# An antibody Fv against an ANTAR domain-containing protein

The starting design was an antibody Fv that sat across helices and a connecting loop of its target, an ANTAR domain-containing protein from Streptomyces. All structures and outcomes here are model predictions, untested by experiment.

Target: MPIDAAAHFPIERQYVAIERDDLLKKIAGLEKEVGQLRQALVSHAVIDQAIGMVITHGRLLPDQGWDVLRTVSQNTNTKVRLIAEQIVQWPYSGRLPQDIQQALEAALARA

Starting Fv: VH: QITLKESGPTLVKPTQTLTLTCTVSGFSLTEYHIHWIRQPPGKALEWLGVILMKGNIKYNAAFMSRLTITKDNSKNQVVLTMNNMDPVDTATYYCARNIGFPTTAGYWGQGTLVTVSS VL: DIQMTQSPSSLSASVGDRVTITCKASQDIRSWLAWYQQKPGKAPKLLIYDASNRATGVPDRFSGSGYGTDFTFTISSLQPEDIATYFCQQLYGDPETFGQGTKLEIK

Predicted starting complex, target first:
Amino acid sequence: MPIDAAAHFPIERQYVAIERDDLLKKIAGLEKEVGQLRQALVSHAVIDQAIGMVITHGRLLPDQGWDVLRTVSQNTNTKVRLIAEQIVQWPYSGRLPQDIQQALEAALARA
Amino acid sequence: QITLKESGPTLVKPTQTLTLTCTVSGFSLTEYHIHWIRQPPGKALEWLGVILMKGNIKYNAAFMSRLTITKDNSKNQVVLTMNNMDPVDTATYYCARNIGFPTTAGYWGQGTLVTVSS
Amino acid sequence: DIQMTQSPSSLSASVGDRVTITCKASQDIRSWLAWYQQKPGKAPKLLIYDASNRATGVPDRFSGSGYGTDFTFTISSLQPEDIATYFCQQLYGDPETFGQGTKLEIK
């Protein structure tokens, strides 16, 4: 018996609502994952740019550049990404925060 | 070997425009800043300005109205232009490169004396 | 502008003496301070940056200290080749400014 009103009424509406709720959960999960991936991509780009600056001025190999950033991060208790942001801004500002500059010069001298 | 050399006229008349060229070698202007600094005879050094590796400039406000700094990365040249010269502008003019990440001027040209008189 | 005042304006000392030159900033410049040596007819030579760091190739007898407004430059054992004028420079504020210099002579 095709009950058009009954087919759209309690059982079908409940089944559609459950399916829509599942899709909304998937969309929210995917949006969160995209946000996390975009954040990681931005962090890698900044860090790579900072490595390029460091190896240029220190005349280092790329792997040494990462080690320098890691050392500066450890010695200043500052995340690598934040160190990298300061280094990337340096060509425009002309100066680094003093604690970062001192740690960076010390790390370059040992490299 | 890092070198900087200032070149240009050594005698300029009052009201004329001074143009000095700093020619660099041993490093790239895309990787370091270049300062211009002058020293009147027997007096303290005066900082005129700096052109950063990306080409943006900081000027000493006291000179800003008549001072222009430009560079050509491919020619390894930084150019100082100063309008309306006066006898008080008589000085030795230096260009200098920063150490590296410290902005401090670590490498200096020999300087060129510019005399402003009739 | 940040004023840099050096003391003394001139100084005479013997080879082997400990020499001290001071520089006072008109406001807090933290450790944004450099020291230069200048011989007659020559460009300044950087000796100390960031208040206490020796530049590459600078002998150990040259040192600097200080933070804030009061800075000290020391030659631990004066040598004949140290005859020069010595300048401080602040790099904290715009414009960068220099001290008037201390002329060092040897007796």

Heavy- and light-chain residues carry the prefixes H: and L:, and unprefixed residues are the target's. Numbering is sequential along each chain rather than following an antibody scheme.

From CDR-H3, H:F101 reached into a largely hydrophobic pocket lined by M53, V54, H57, I87, W90, L96, L104 and L108. CDR-H1 lay against T56 and H57, CDR-H2 followed the stretch from W90 to G94, and the light chain met the polar R95, Q98 and Q102. Each mutant was compared with its parent, the best design at that point.

## The rim of the pocket

The first mutant combined M to F at position H:53, P to S at H:102 and S to H at L:31. These changes were predicted to hurt binding badly. In the parent, the methionine rested on W90 and P91, the proline met Q101 and E105, and the serine hydrogen-bonded to Q98. The mutant could not be placed reliably, so what became of those contacts was unknown.

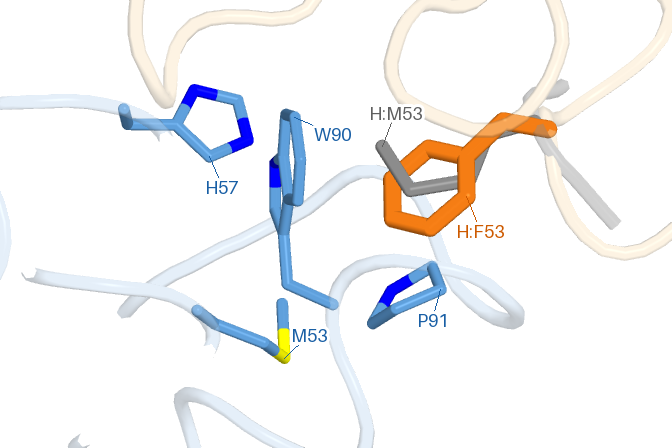
M to F at H:53 is shown near M53, H57, W90 and P91, with the old side chain gray, the new one orange and target residues blue. These views use one predicted model apiece and draw its polar contacts as dashes; the text follows the consensus of the predictions, so the two can differ.

When Y to Q at position H:32, N to V at H:98 and R to Y at L:30 were introduced, predicted binding weakened. The old tyrosine had leaned on H57, while H:N98 and L:R30 only grazed W90 and Q98, respectively. Losing the ring beside H57 may have mattered, but there was no trustworthy pose to check.

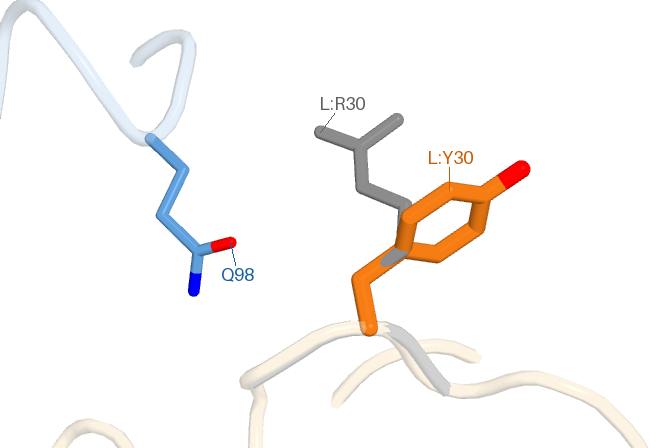
R to Y at L:30 is shown near Q98, with the mutant laid onto the parent's pose.

The pairing of E to L at position H:31 with S to A at L:31 was computed to be favorable, and this mutant became the parent. Leucine kept the T56 contact and the backbone hydrogen bond to H57, perhaps suiting the threonine's methyl group better than glutamate had. Alanine gave up the side-chain bond to Q98 but retained the backbone one, and L:W32 gained contact with Q101.

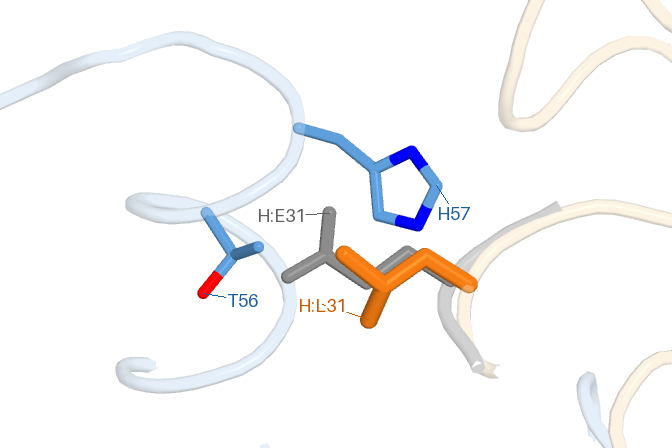
E to L at H:31 is shown with T56 and H57.

The substitutions Y to R at position H:32 and Y to L at L:92 reduced predicted affinity. Arginine traded ring packing against H57 for a hydrogen bond, while L:92 kept its backbone bond to R95. Elsewhere, H:F101 lost M53 and V54, and L:Y49 lost a hydrogen bond to E105, suggesting a poorer seating overall.

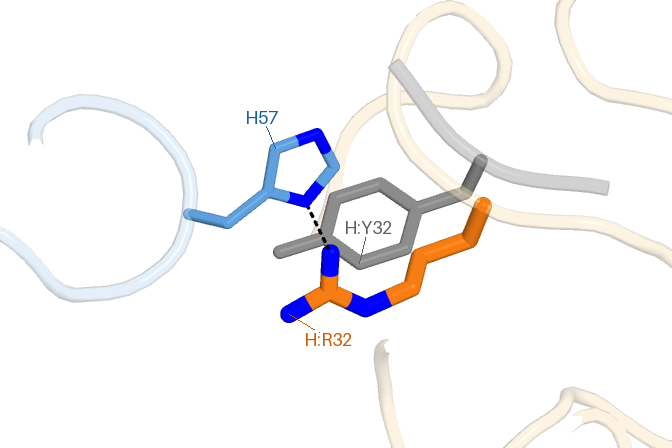
Y to R at H:32 is shown beside H57.

Introducing L to N at position H:31, N to F at H:56 and Y to D at L:92 decreased modelled affinity. H:N31 lost both the T56 contact and the bond to H57, and H:F56 lay against Y92 without the asparagine's hydrogen bond to its backbone. L:D92 added a salt bridge to R95, but L:R30 now sat near that same positive charge, possibly offsetting the gain.

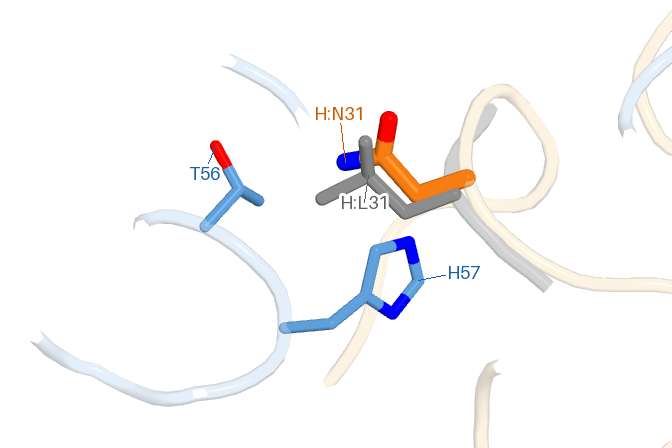
L to N at H:31 is shown with T56 and H57.

## The pocket and the W90 to S93 stretch

Changing K to A at position H:54, P to V at H:102 and G to E at L:93 was predicted to help binding, and all three were carried forward. Alanine still touched P91 and Y92 and added a backbone-to-backbone hydrogen bond with P91, perhaps because a small side chain allowed a closer approach. Valine kept proline's contacts, and L:93 remained marginal to R95. Meanwhile H:H33 reached P91, H:T103 bonded to the G94 backbone and the H:F101 backbone bonded to E105, although L:Y49 lost its E105 bond. No single mutation could be credited.

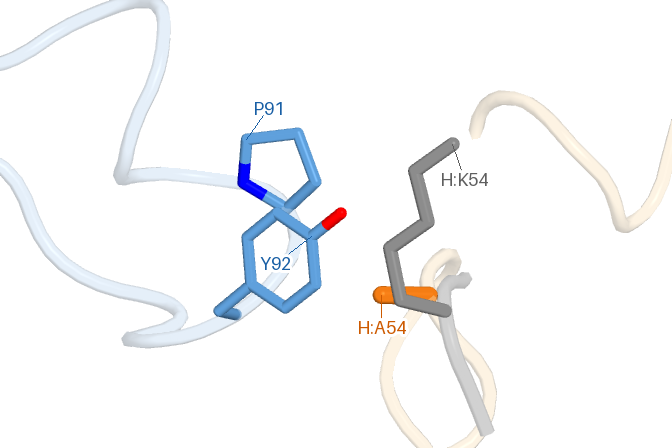
K to A at H:54 is shown with P91 and Y92.

When N to V at position H:98, F to S at H:101 and W to D at L:32 entered this parent, predicted binding was greatly weakened. The asparagine had touched W90, the phenylalanine had filled the pocket, and the tryptophan had covered R95, Q98 and Q101. No dependable pose emerged, but replacing two large aromatics with small polar residues plausibly removed much of the buried surface.

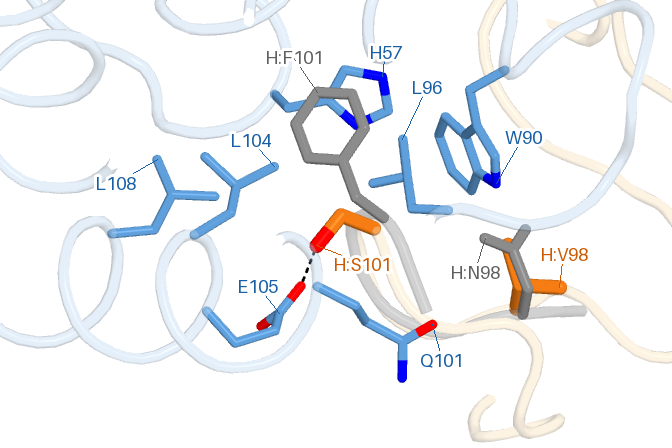
F to S at H:101 and N to V at H:98 are shown among target residues including H57, W90, L96, L104 and L108.

Together, A to L at position H:54 and K to E at H:58 were computed to be strongly unfavorable. Leucine stayed against P91 and Y92 but, like the original lysine, lacked the backbone bond to P91. Glutamate could not donate the hydrogen bond that H:K58 had made to the S93 backbone. H:H33 also left P91 and L:Y92 lost its bond to R95. The gains, including a salt bridge from L:D94 to R95, apparently did not compensate.

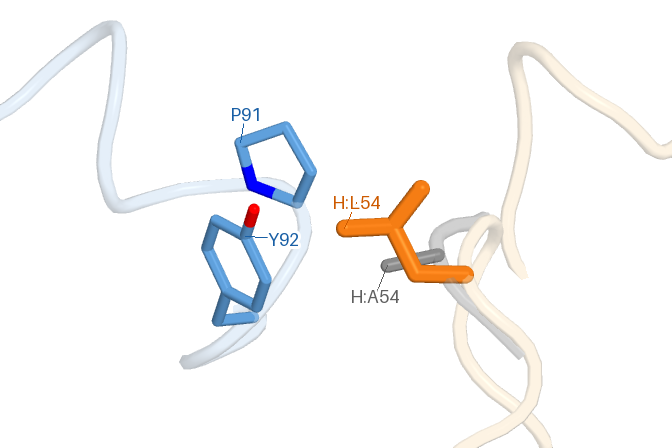
A to L at H:54 is shown with P91 and Y92.

## Around the R95 loop

The substitutions R to E at position L:30, N to K at L:53 and L to V at L:91 were roughly neutral for predicted affinity, so the parent stayed. L:30 lost its glancing contact with Q98, lysine settled against Q102, and the valine backbone bonded to R95, which leucine had only brushed. These contacts did not explain the lack of benefit.

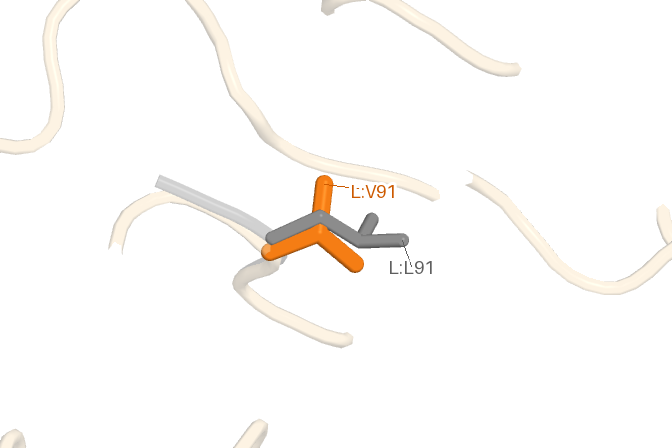
L to V at L:91 is shown, with no target residue close enough to draw.

Introducing T to V at position H:103 and Y to F at L:92 left modelled affinity about unchanged, and neither was kept. Valine exchanged threonine's hydrogen bond to the G94 backbone for contact with R95, possibly an even trade. L:92 bound R95 through its backbone, which needed no tyrosine hydroxyl.

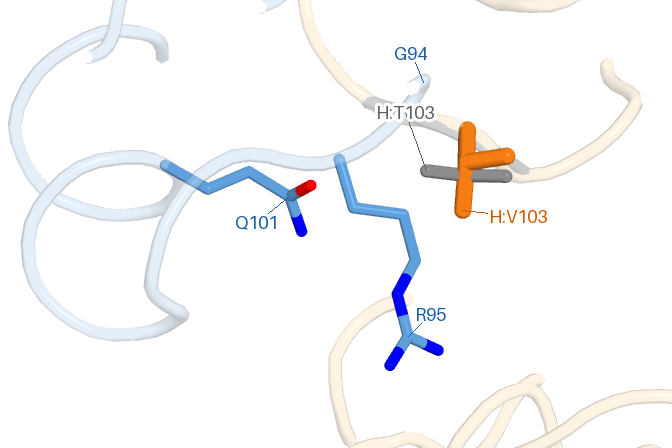
T to V at H:103 is shown with G94, R95 and Q101.

The changes L to H at position H:52, T to P at H:103 and N to K at L:53 were predicted to help binding, giving a new parent. Where leucine had simply touched Y92 and G94, histidine both touched Y92 and hydrogen-bonded to its backbone. Proline swapped the G94 bond for contact with R95, and L:53, formerly grazing Q102, had no steady partner. L:D94 gained a salt bridge to R95, while H:K58 released S93, H:F101 lost V54 and L:D50 stopped resting on Q102. The histidine's bond was a plausible contributor, though never isolated.

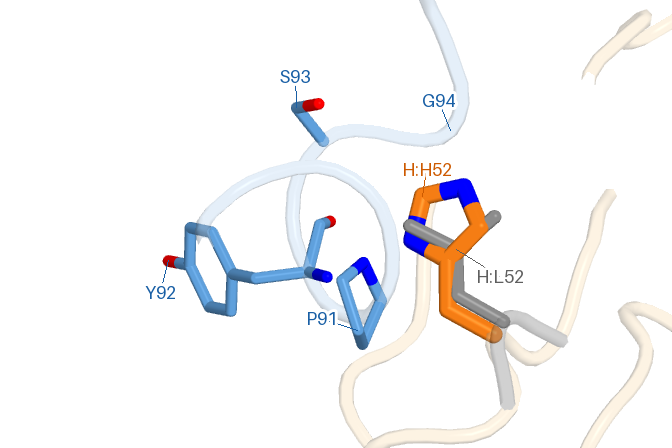
L to H at H:52 is shown with P91, Y92, S93 and G94.

When H to M at position H:52, N to D at H:98 and W to Y at L:32 were introduced, predicted binding weakened. Methionine touched Y92 and S93 but lacked histidine's hydrogen bond, and H:98 stayed marginal to W90. Tyrosine bonded to the Q98 backbone but did not reach Q101 as tryptophan had. Although new hydrogen bonds appeared elsewhere, the H:F101 backbone lost its bonds to W90 and E105, and H:V102 slipped off E105.

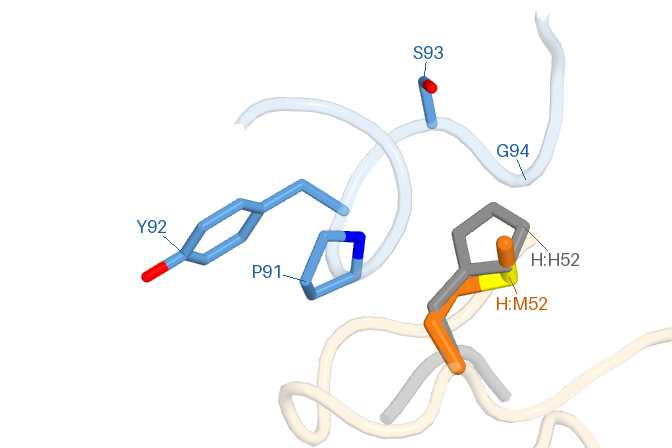
H to M at H:52 is shown with P91, Y92, S93 and G94.

## E105, the pocket and the CDR-H2 edge

The combination of I to K at position H:99 and A to L at H:105 was computed to be favorable, and both were carried forward. Neither old residue had engaged the target steadily, nor did the leucine, but lysine formed a salt bridge with E105. L:Y49 also closed onto E105 with a hydrogen bond. These gains presumably outweighed the approach of the like-charged L:D50 to E105 and the loss of the H:F101 backbone bonds, though an indirect role for leucine remained possible.

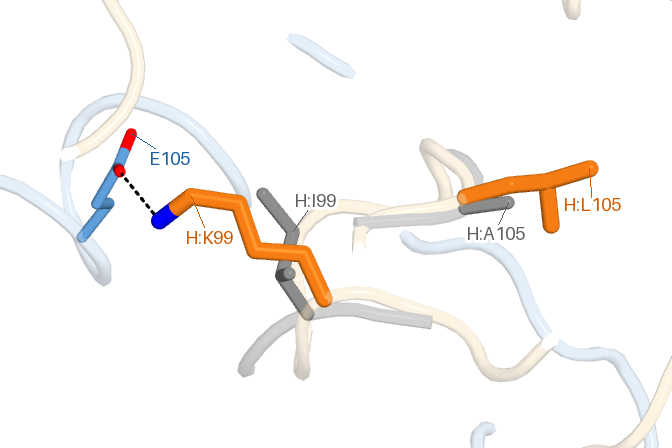
I to K at H:99 and A to L at H:105 are shown with E105.

The substitutions H to F at position H:52, F to M at H:101 and Y to V at framework position L:49 sharply reduced predicted affinity. H:F52 lay along Y92 to G94 without histidine's hydrogen bond. H:M101 kept H57, W90 and L104 but missed M53, L96 and L108, suggesting that a slender chain filled the pocket less well than a ring. Valine lost the tyrosine's hold on E105.

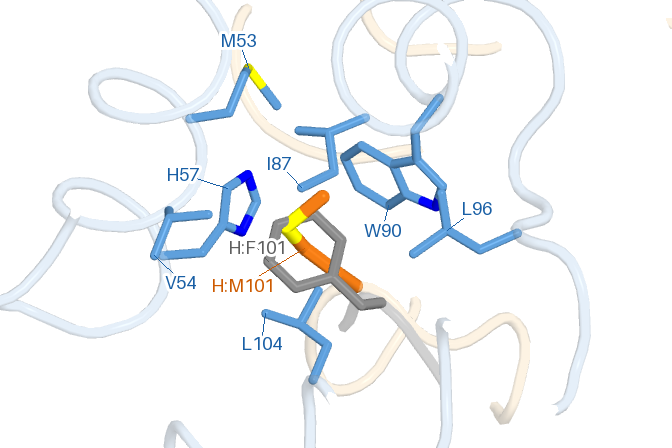
F to M at H:101 is shown among M53, V54, H57, I87, W90, L96 and L104.

Introducing H to A at position H:52, N to G at H:56 and D to Y at L:94 greatly decreased modelled affinity. Both heavy-chain mutations removed hydrogen bonds to the Y92 backbone, and tyrosine replaced the R95 salt bridge with simple packing. A new bond from L:W32 to Q98 apparently could not make up for them.

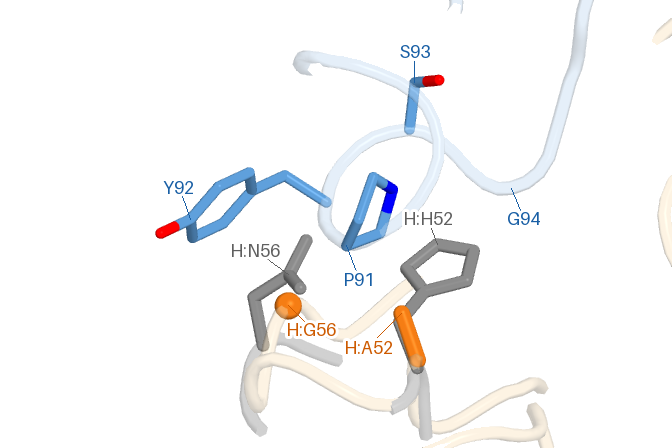
H to A at H:52 and N to G at H:56 are shown with P91, Y92, S93 and G94.

## The whole interface

The best design was the parent formed when H:K99 and H:L105 joined H:L31, H:H52, H:A54, H:V102, H:P103, L:A31, L:K53 and L:E93. It was predicted to bind far better than the starting Fv, with a confidently modelled interface.

Final Fv: VH: QITLKESGPTLVKPTQTLTLTCTVSGFSLTLYHIHWIRQPPGKALEWLGVIHMAGNIKYNAAFMSRLTITKDNSKNQVVLTMNNMDPVDTATYYCARNKGFVPTLGYWGQGTLVTVSS VL: DIQMTQSPSSLSASVGDRVTITCKASQDIRAWLAWYQQKPGKAPKLLIYDASKRATGVPDRFSGSGYGTDFTFTISSLQPEDIATYFCQQLYEDPETFGQGTKLEIK

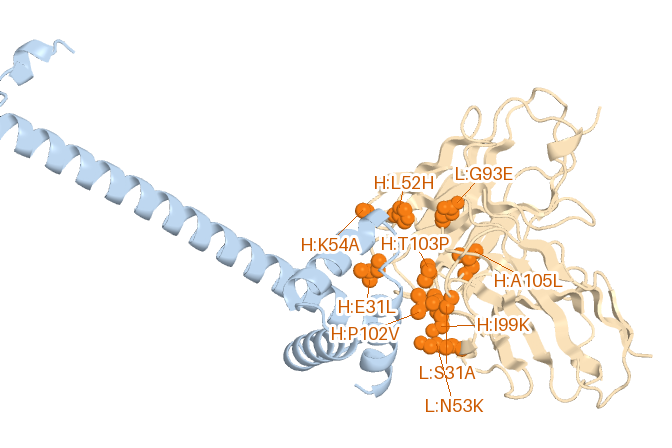
The final complex is shown with the target pale blue, the binder pale orange and side chains that differ from the start as orange spheres.

The predictions favored a hydrophobic center with well-matched polar edges, although mutations always came in groups, so individual preferences remained inferences. The center called for an aromatic ring at H:101, with H:L31 and H:Y32 against T56 and H57, and H:H33 and H:M53 over W90 and P91. The exposed backbone of P91 and Y92 was best met by a small residue at H:54 and hydrogen-bond donors at H:52 and H:56. Tryptophan at L:32 covered Q98. The target's charges found opposite partners: L:D94 and L:E96 for R95, and H:K99 and L:K53 for E105, supported by L:Y49. The predictions disfavored mutants that shrank or removed the aromatics at H:101, H:32, L:32 or L:49, put bulk at H:54, or stripped the donors facing Y92, even when new contacts formed elsewhere.